# Editing a minibinder against a bee hemolymph lipopolysaccharide-binding protein

The binder covers a surface made mostly of loops, where a nonpolar patch adjoins a cluster of aspartates and a glycine-rich stretch. This surface belongs to the hemolymph lipopolysaccharide-binding protein of Dufourea novaeangliae.

Target sequence, possibly a single domain: MICSCEPGTRRIPVRDDYLFTPDIGSHKFHMKPTTWNNARRTCSEEGGHLAIVNSKAEAQVLTKIFDQAGPVIGAAFPDEAFLGIHDLYMEGDWVTILGDPLAKTGYSWWSEKWGGQPDNGGGVQNCGAILKDGKLDDVQCEANFPFFCELPLVNYI

Starting binder, 67 residues: SEEERQRRLREEALRELLEKATPEEREKIEEIRERIDEPPTLYDLQHIINKKFKNLDTREIFKRLLQ

Predicted complex (target, then binder):
């Protein structure tokens, strides 16, 4: 929805199905599980990308959305959701889908579950996910998970 | 149907894993088998097994079944 209600103001594009959080960003939770690449395509088709967490505050926005969603059915684990991070190019070298190192994002807090993450179980866990507690896990890209999309920041003129 | 094919693949994977498992691992694998319809594909099962079992060698089984 776009509204230009006063002279001199610039309209900004808004998607009704994304949650805008001031100073953080715009996010959408996709509850229906799919593979990482299908999730990536879905976010791109909506005009954004798989979410990239830049702060603990942003992680808390996502976990709140995740906690308020209904039960996830048809995922490998119902309490994990794909993000826009991976180490597909080089194992252990985590990058965002925008090409930046994970260490540069401001948020790289890996989970302690199952003996500590990332664990690259079976040598096949090359995509990143957020747990309901806000911490990160490496997951299999071909497994099914719900996912978060994020819209790019919009500037006024 | 593809859903039925995926279920048969998950059943076969669990059957083969049980043959390799220690008694403790067998108990945990049986719990997963009781909920076999929750992961929809063999990839989802592979992920679950690889997270929960650090010492169980799964690579040959899944490489073959995922072809």

All structures and binding effects here come from calculation, not experiment. Edits are always to the binder, and each variant is compared with the baseline, the best design so far.

## Ile48Val

Ile48, in the binder's third helix, rests on the target's Ala76 and Phe77. With this edit, predicted recognition of the target improves. Val48 keeps both contacts, and binder Lys54 gains a hydrogen bond to the target's Trp114 backbone. The smaller side chain may let the helix settle closer. Val48 enters the baseline.

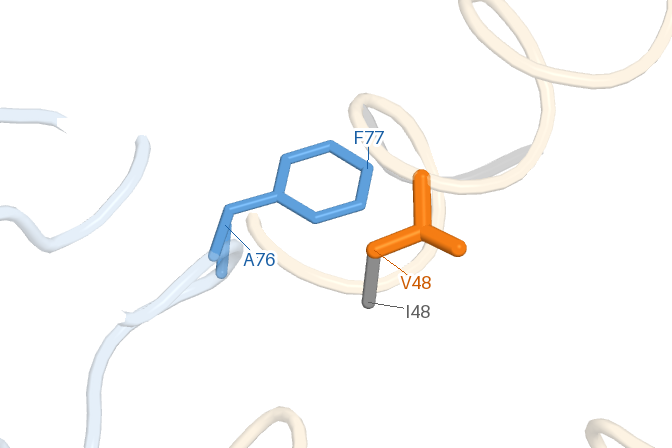
Ile48Val beside target Ala76 and Phe77, with the old side chain gray, the new one orange and target residues blue. Here and below, any dashes link polar atoms that lie close in one sampled model; the description keeps to bonds found in a majority of the models.

## His47Phe

His47, on the same helix, fills a target pocket lined by Ala76, Phe77, Val139, Ala143 and Phe145, and hydrogen-bonds to Gln125 and the Gln140 backbone. In predicted binding, the baseline has a large advantage. No reliable pose emerges. Phenylalanine lacks histidine's polar ring nitrogens, but the cause remains open.

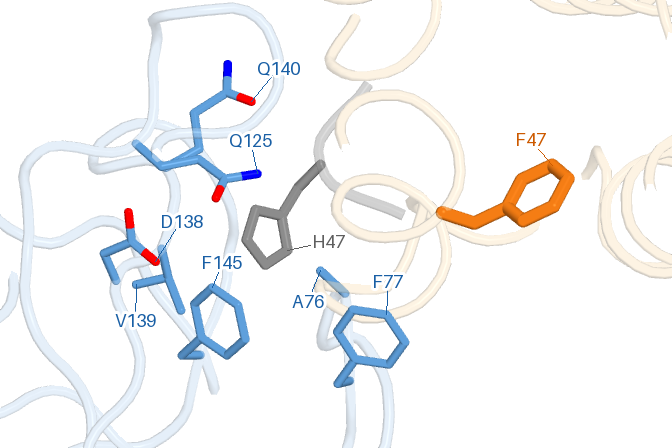
His47Phe overlaid on the baseline pose, near target Phe77, Gln125 and Phe145.

## His47Pro and Arg59Gly

His47 occupies the pocket, while Arg59, in the fourth helix, hydrogen-bonds to the target's Gly122 backbone. This sequence is predicted to bind far more loosely. Its placement is uncertain. Proline and glycine both tend to destabilize helices, so either could be responsible.

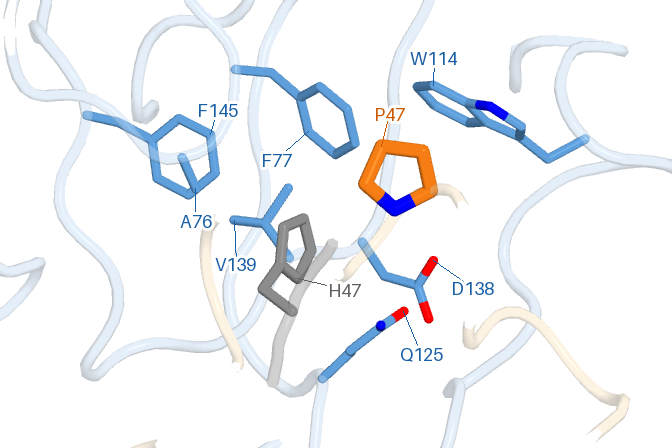
His47Pro overlaid on the baseline pose, near target Phe77, Val139 and Phe145.

## Gln46Glu and His47Val

Gln46 lies against the target's Gln140 and hydrogen-bonds to it, next to His47 in the pocket. With both edits in place, the modelled target is engaged much worse. No dependable arrangement is found. Valine may be too short for the pocket, though the added charge could also contribute.

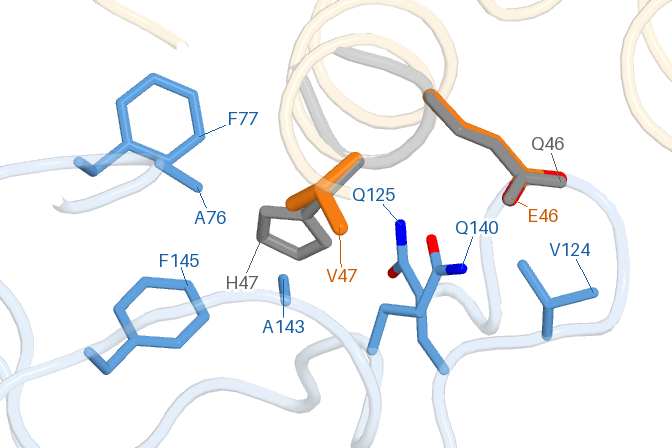
Gln46Glu and His47Val overlaid on the baseline pose, near target Gln140 and Phe145.

## Asn50Asp and Arg59Met

Asn50, in the third helix, touches target Gly121 and Gly122 and hydrogen-bonds to the Gly121 backbone; Arg59 bonds to the Gly122 backbone. Should both be replaced, recognition is expected to deteriorate sharply. The pose is unresolved. Both edits remove hydrogen-bond donors, which this glycine loop may need.

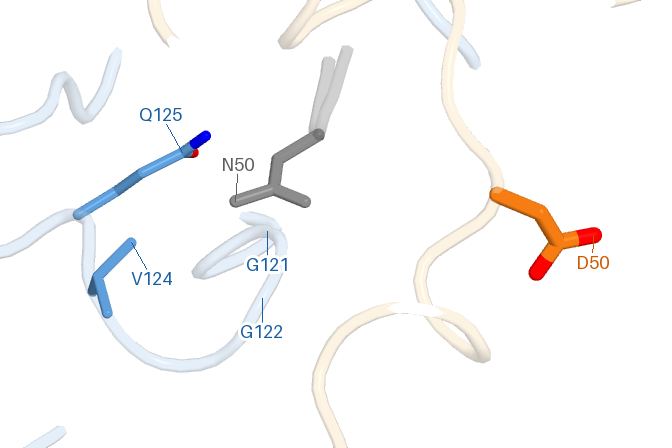
Asn50Asp overlaid on the baseline pose, near target Gly121 and Gly122.

## His47Phe and Lys52Leu

His47 sits in the pocket, and Lys52, further along the helix, leans on target Phe77. Against the baseline, the computed advantage goes to the variant.

Phe47 retains most pocket contacts and a backbone hydrogen bond to Gln140, but loses Ala143 and the bond to Gln125. Leu52 packs against Phe77, and binder Lys51 shifts its packing from target Gln125 to Asp119. Since His47Phe alone fares badly, Leu52 makes the difference here, perhaps by completing a nonpolar cluster around Phe77. Leu52 is not tested alone, and both edits carry forward.

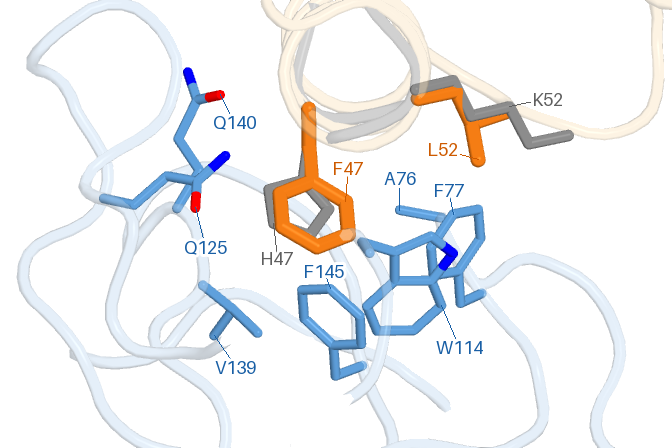
His47Phe and Lys52Leu near target Phe77, Val139 and Phe145.

## Gln46Arg and Phe47Ile

Gln46 bonds to target Gln140, and Phe47 fills the pocket. The sequence containing these edits binds much more loosely in the prediction. It has no trustworthy pose. Branched isoleucine may substitute poorly for a flat ring, but its effect cannot be separated from arginine's.

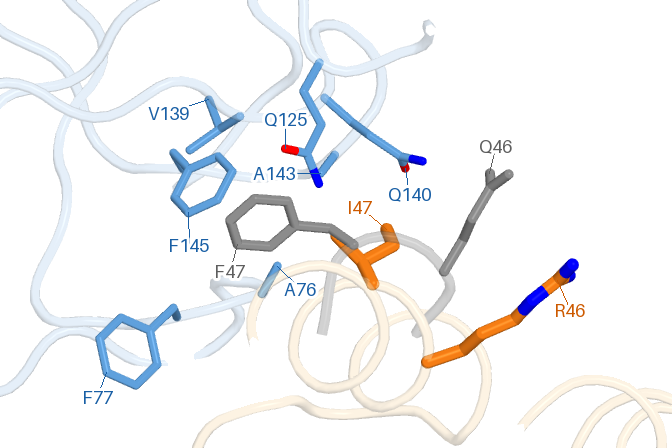
Gln46Arg and Phe47Ile near target Gln140, Phe77 and Phe145.

## Lys54Leu

Lys54, in the loop after the third helix, lies against target Trp114 and forms a salt bridge with Asp119. With leucine in place, predicted engagement is far worse. The binder cannot be placed with confidence. Leucine cannot pair with Asp119, so this single edit suggests that the charge matters.

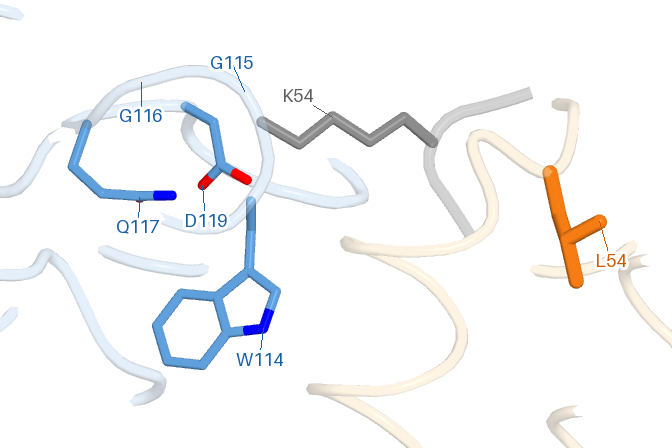
Lys54Leu overlaid on the baseline pose, near target Trp114 and Asp119.

## Gln46Glu and Val48Ile

Gln46 contacts target Gln140, while Val48 covers Ala76 and Phe77. With these edits, recognition is predicted to deteriorate. Both new residues keep the same contacts, and binder Leu52 even reaches target Trp114, so the contacts do not explain the loss. It agrees with the earlier preference for valine, although Glu46 may share responsibility.

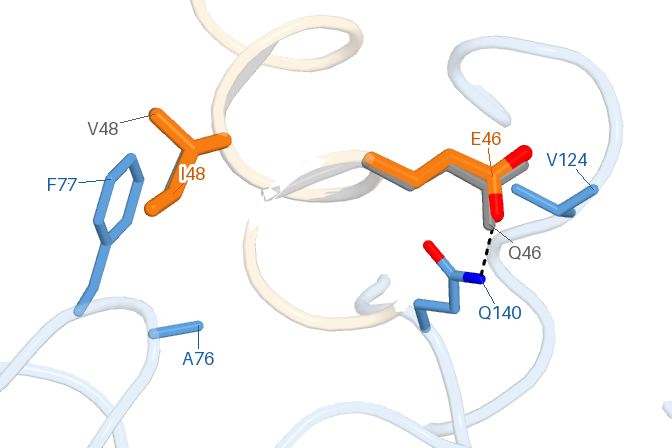
Gln46Glu and Val48Ile near target Gln140, Ala76 and Phe77.

## Gln46Trp and Leu52Tyr

Gln46 and Leu52 meet target Gln140 and Phe77, respectively. The comparison of predicted binding strongly favors the baseline. The binder shifts, and neither new ring holds a steady contact. Phe47 loses its bond to target Gln140, Val48 leaves Ala76, and Asn50 leaves Gly122. One or both rings may be too bulky for the original fit.

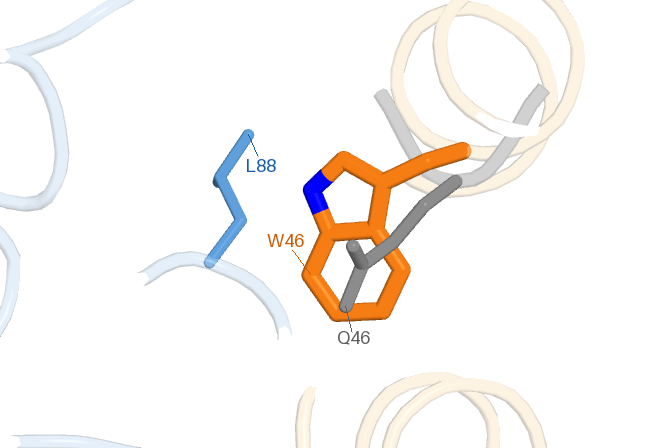
Gln46Trp with the old binder laid onto the variant's pose, showing target Leu88.

## Arg10Lys and Val48Phe

Arg10, in the first helix, has no lasting target contact; Val48 rests on target Ala76 and Phe77. This sequence is expected to bind far more loosely. No convincing pose results. Crowding by Phe48 is the likelier cause, given the conservative change at position 10.

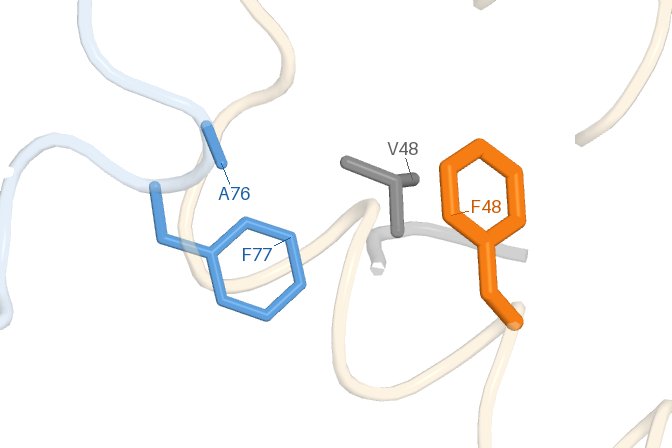
Val48Phe overlaid on the baseline pose, near target Ala76 and Phe77.

## Glu38Ala and Asn50Asp

Glu38, in the second helix, only grazes target Gly74 and Ala75, while Asn50 lies against Gly121 and Gly122. With these edits in place, computed engagement is much worse. Ala38 makes no stable contact and Asp50 still touches both glycines, so contacts explain little. Both variants containing Asp50 fare badly, possibly through repulsion from the target's aspartates, but neither isolates it.

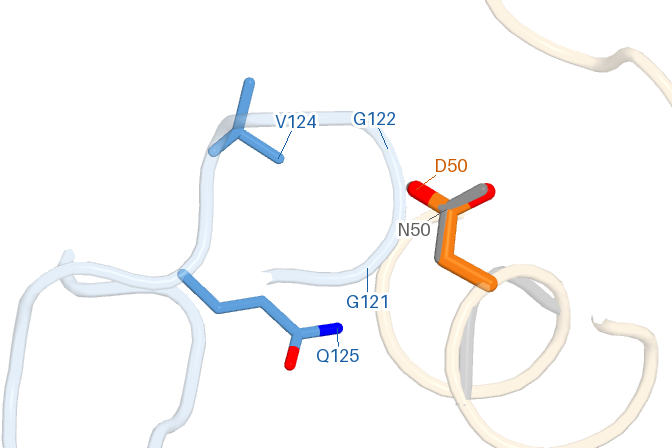
Asn50Asp beside target Gly121 and Gly122.

## Arg10Lys and Pro39Leu

Neither Arg10 nor Pro39, in the loop before the third helix, touches the target consistently. Should both edits be made, predicted recognition improves. Lys10 still has no steady contact, whereas Leu39 reaches target Ala76. Extra nonpolar coverage is a plausible reason, though the edits are not separated. Both join the baseline.

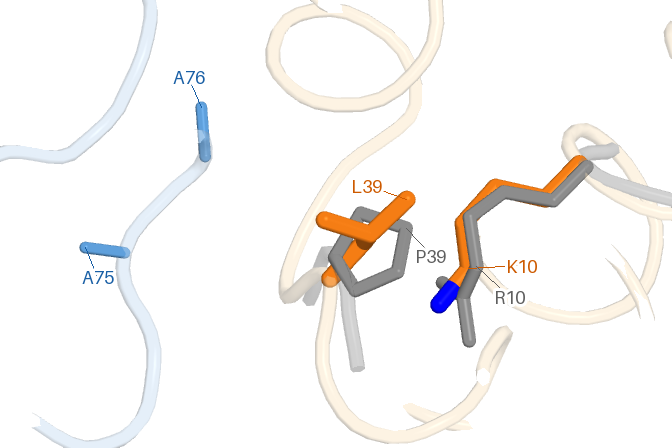
Pro39Leu and Arg10Lys, with target Ala75 and Ala76.

## Tyr43Trp and Asp44Glu

Early in the third helix, Tyr43 lies on target Glu142. Asp44 touches Ala76 and Ala143 and hydrogen-bonds to Asn144, including its backbone. In modelled binding, the baseline holds a wide advantage. The variant's pose is undetermined. A longer acid could misalign those bonds, or the larger ring could fit poorly.

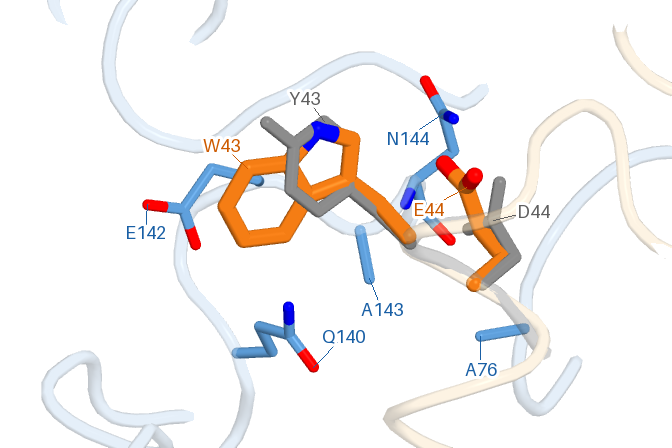
Tyr43Trp and Asp44Glu overlaid on the baseline pose, near target Glu142 and Asn144.

## Leu39Tyr and Lys51Asn

Leu39 touches target Ala76. Lys51 reaches past target Phe77 and Trp114, forming salt bridges with Asp119, Asp137 and Asp138 and hydrogen bonds with Gln117 and Gln125. The edited sequence is predicted to bind much more loosely. No credible placement is found. Short, neutral asparagine probably cannot serve this acidic cluster, although Tyr39 may also interfere.

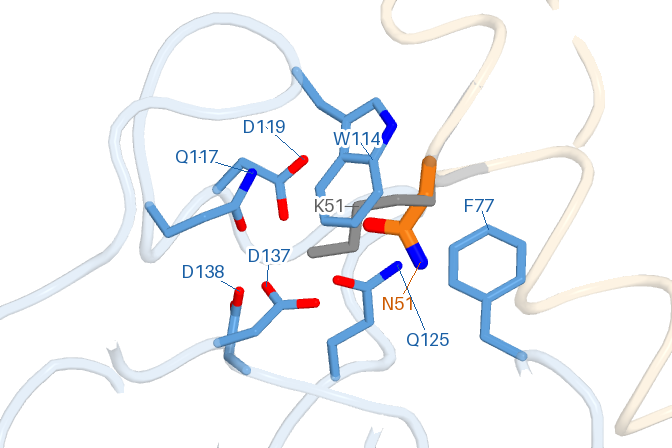
Lys51Asn overlaid on the baseline pose, near target Asp119, Asp137 and Asp138.

## Phe47His and Arg59Glu

Phe47 occupies the pocket, and Arg59 bonds to the target's Gly122 backbone. With these edits in place, the target is engaged far worse in the model. His47 fills the pocket without reaching Gln125, Glu59 has no steady contact, and Lys51 stops packing against target Asp119. Histidine serves in earlier baselines, which casts suspicion on the charge reversal at 59 without isolating it.

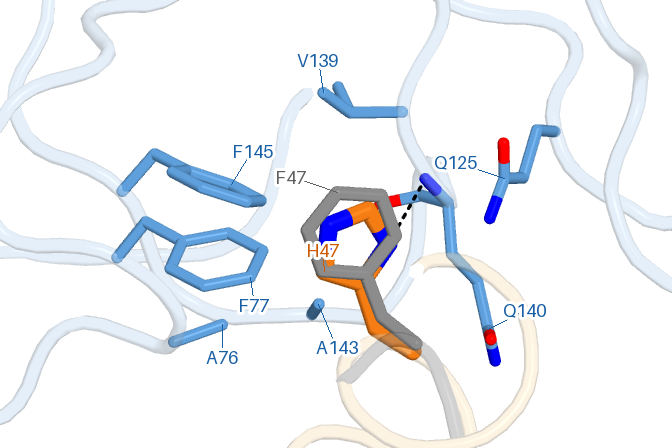
Phe47His near target Phe77, Gln140 and Phe145.

## What the target wants

The best design carries Arg10Lys, Pro39Leu, His47Phe, Ile48Val and Lys52Leu. Its modelled interface is confident, and its predicted binding is far better than the starting binder's.

Final sequence: SEEERQRRLKEEALRELLEKATPEEREKIEEIRERIDELPTLYDLQFVINKLFKNLDTREIFKRLLQ

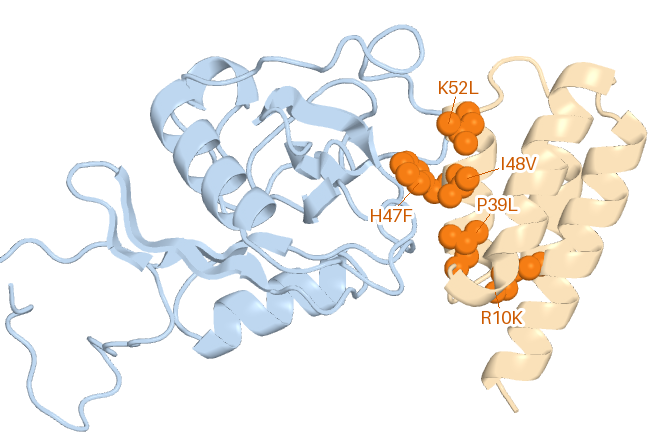
The final complex, with the target pale blue, the binder pale orange and side chains that differ from the start as orange spheres.

The predictions favor a nonpolar face over the target's Ala76 and Phe77: compact valine at binder position 48, leucines at 39 and 52, and a flat ring at 47. Phenylalanine at 47 is favored only together with Leu52.

They also favor keeping binder Lys51 and Lys54 against the target's aspartates, with Lys54 the one tested alone. At the edges, they support retaining Tyr43 on target Glu142, Asp44 at Asn144, Gln46 at Gln140, and Asn50 and Arg59 along the glycine loop, although this evidence comes from paired edits.

The changes to avoid, on these predictions, are removing either lysine's charge, placing acids at 46, 50 or 59, losing the ring at 47, and adding bulky aromatics at 46, 48 or 52.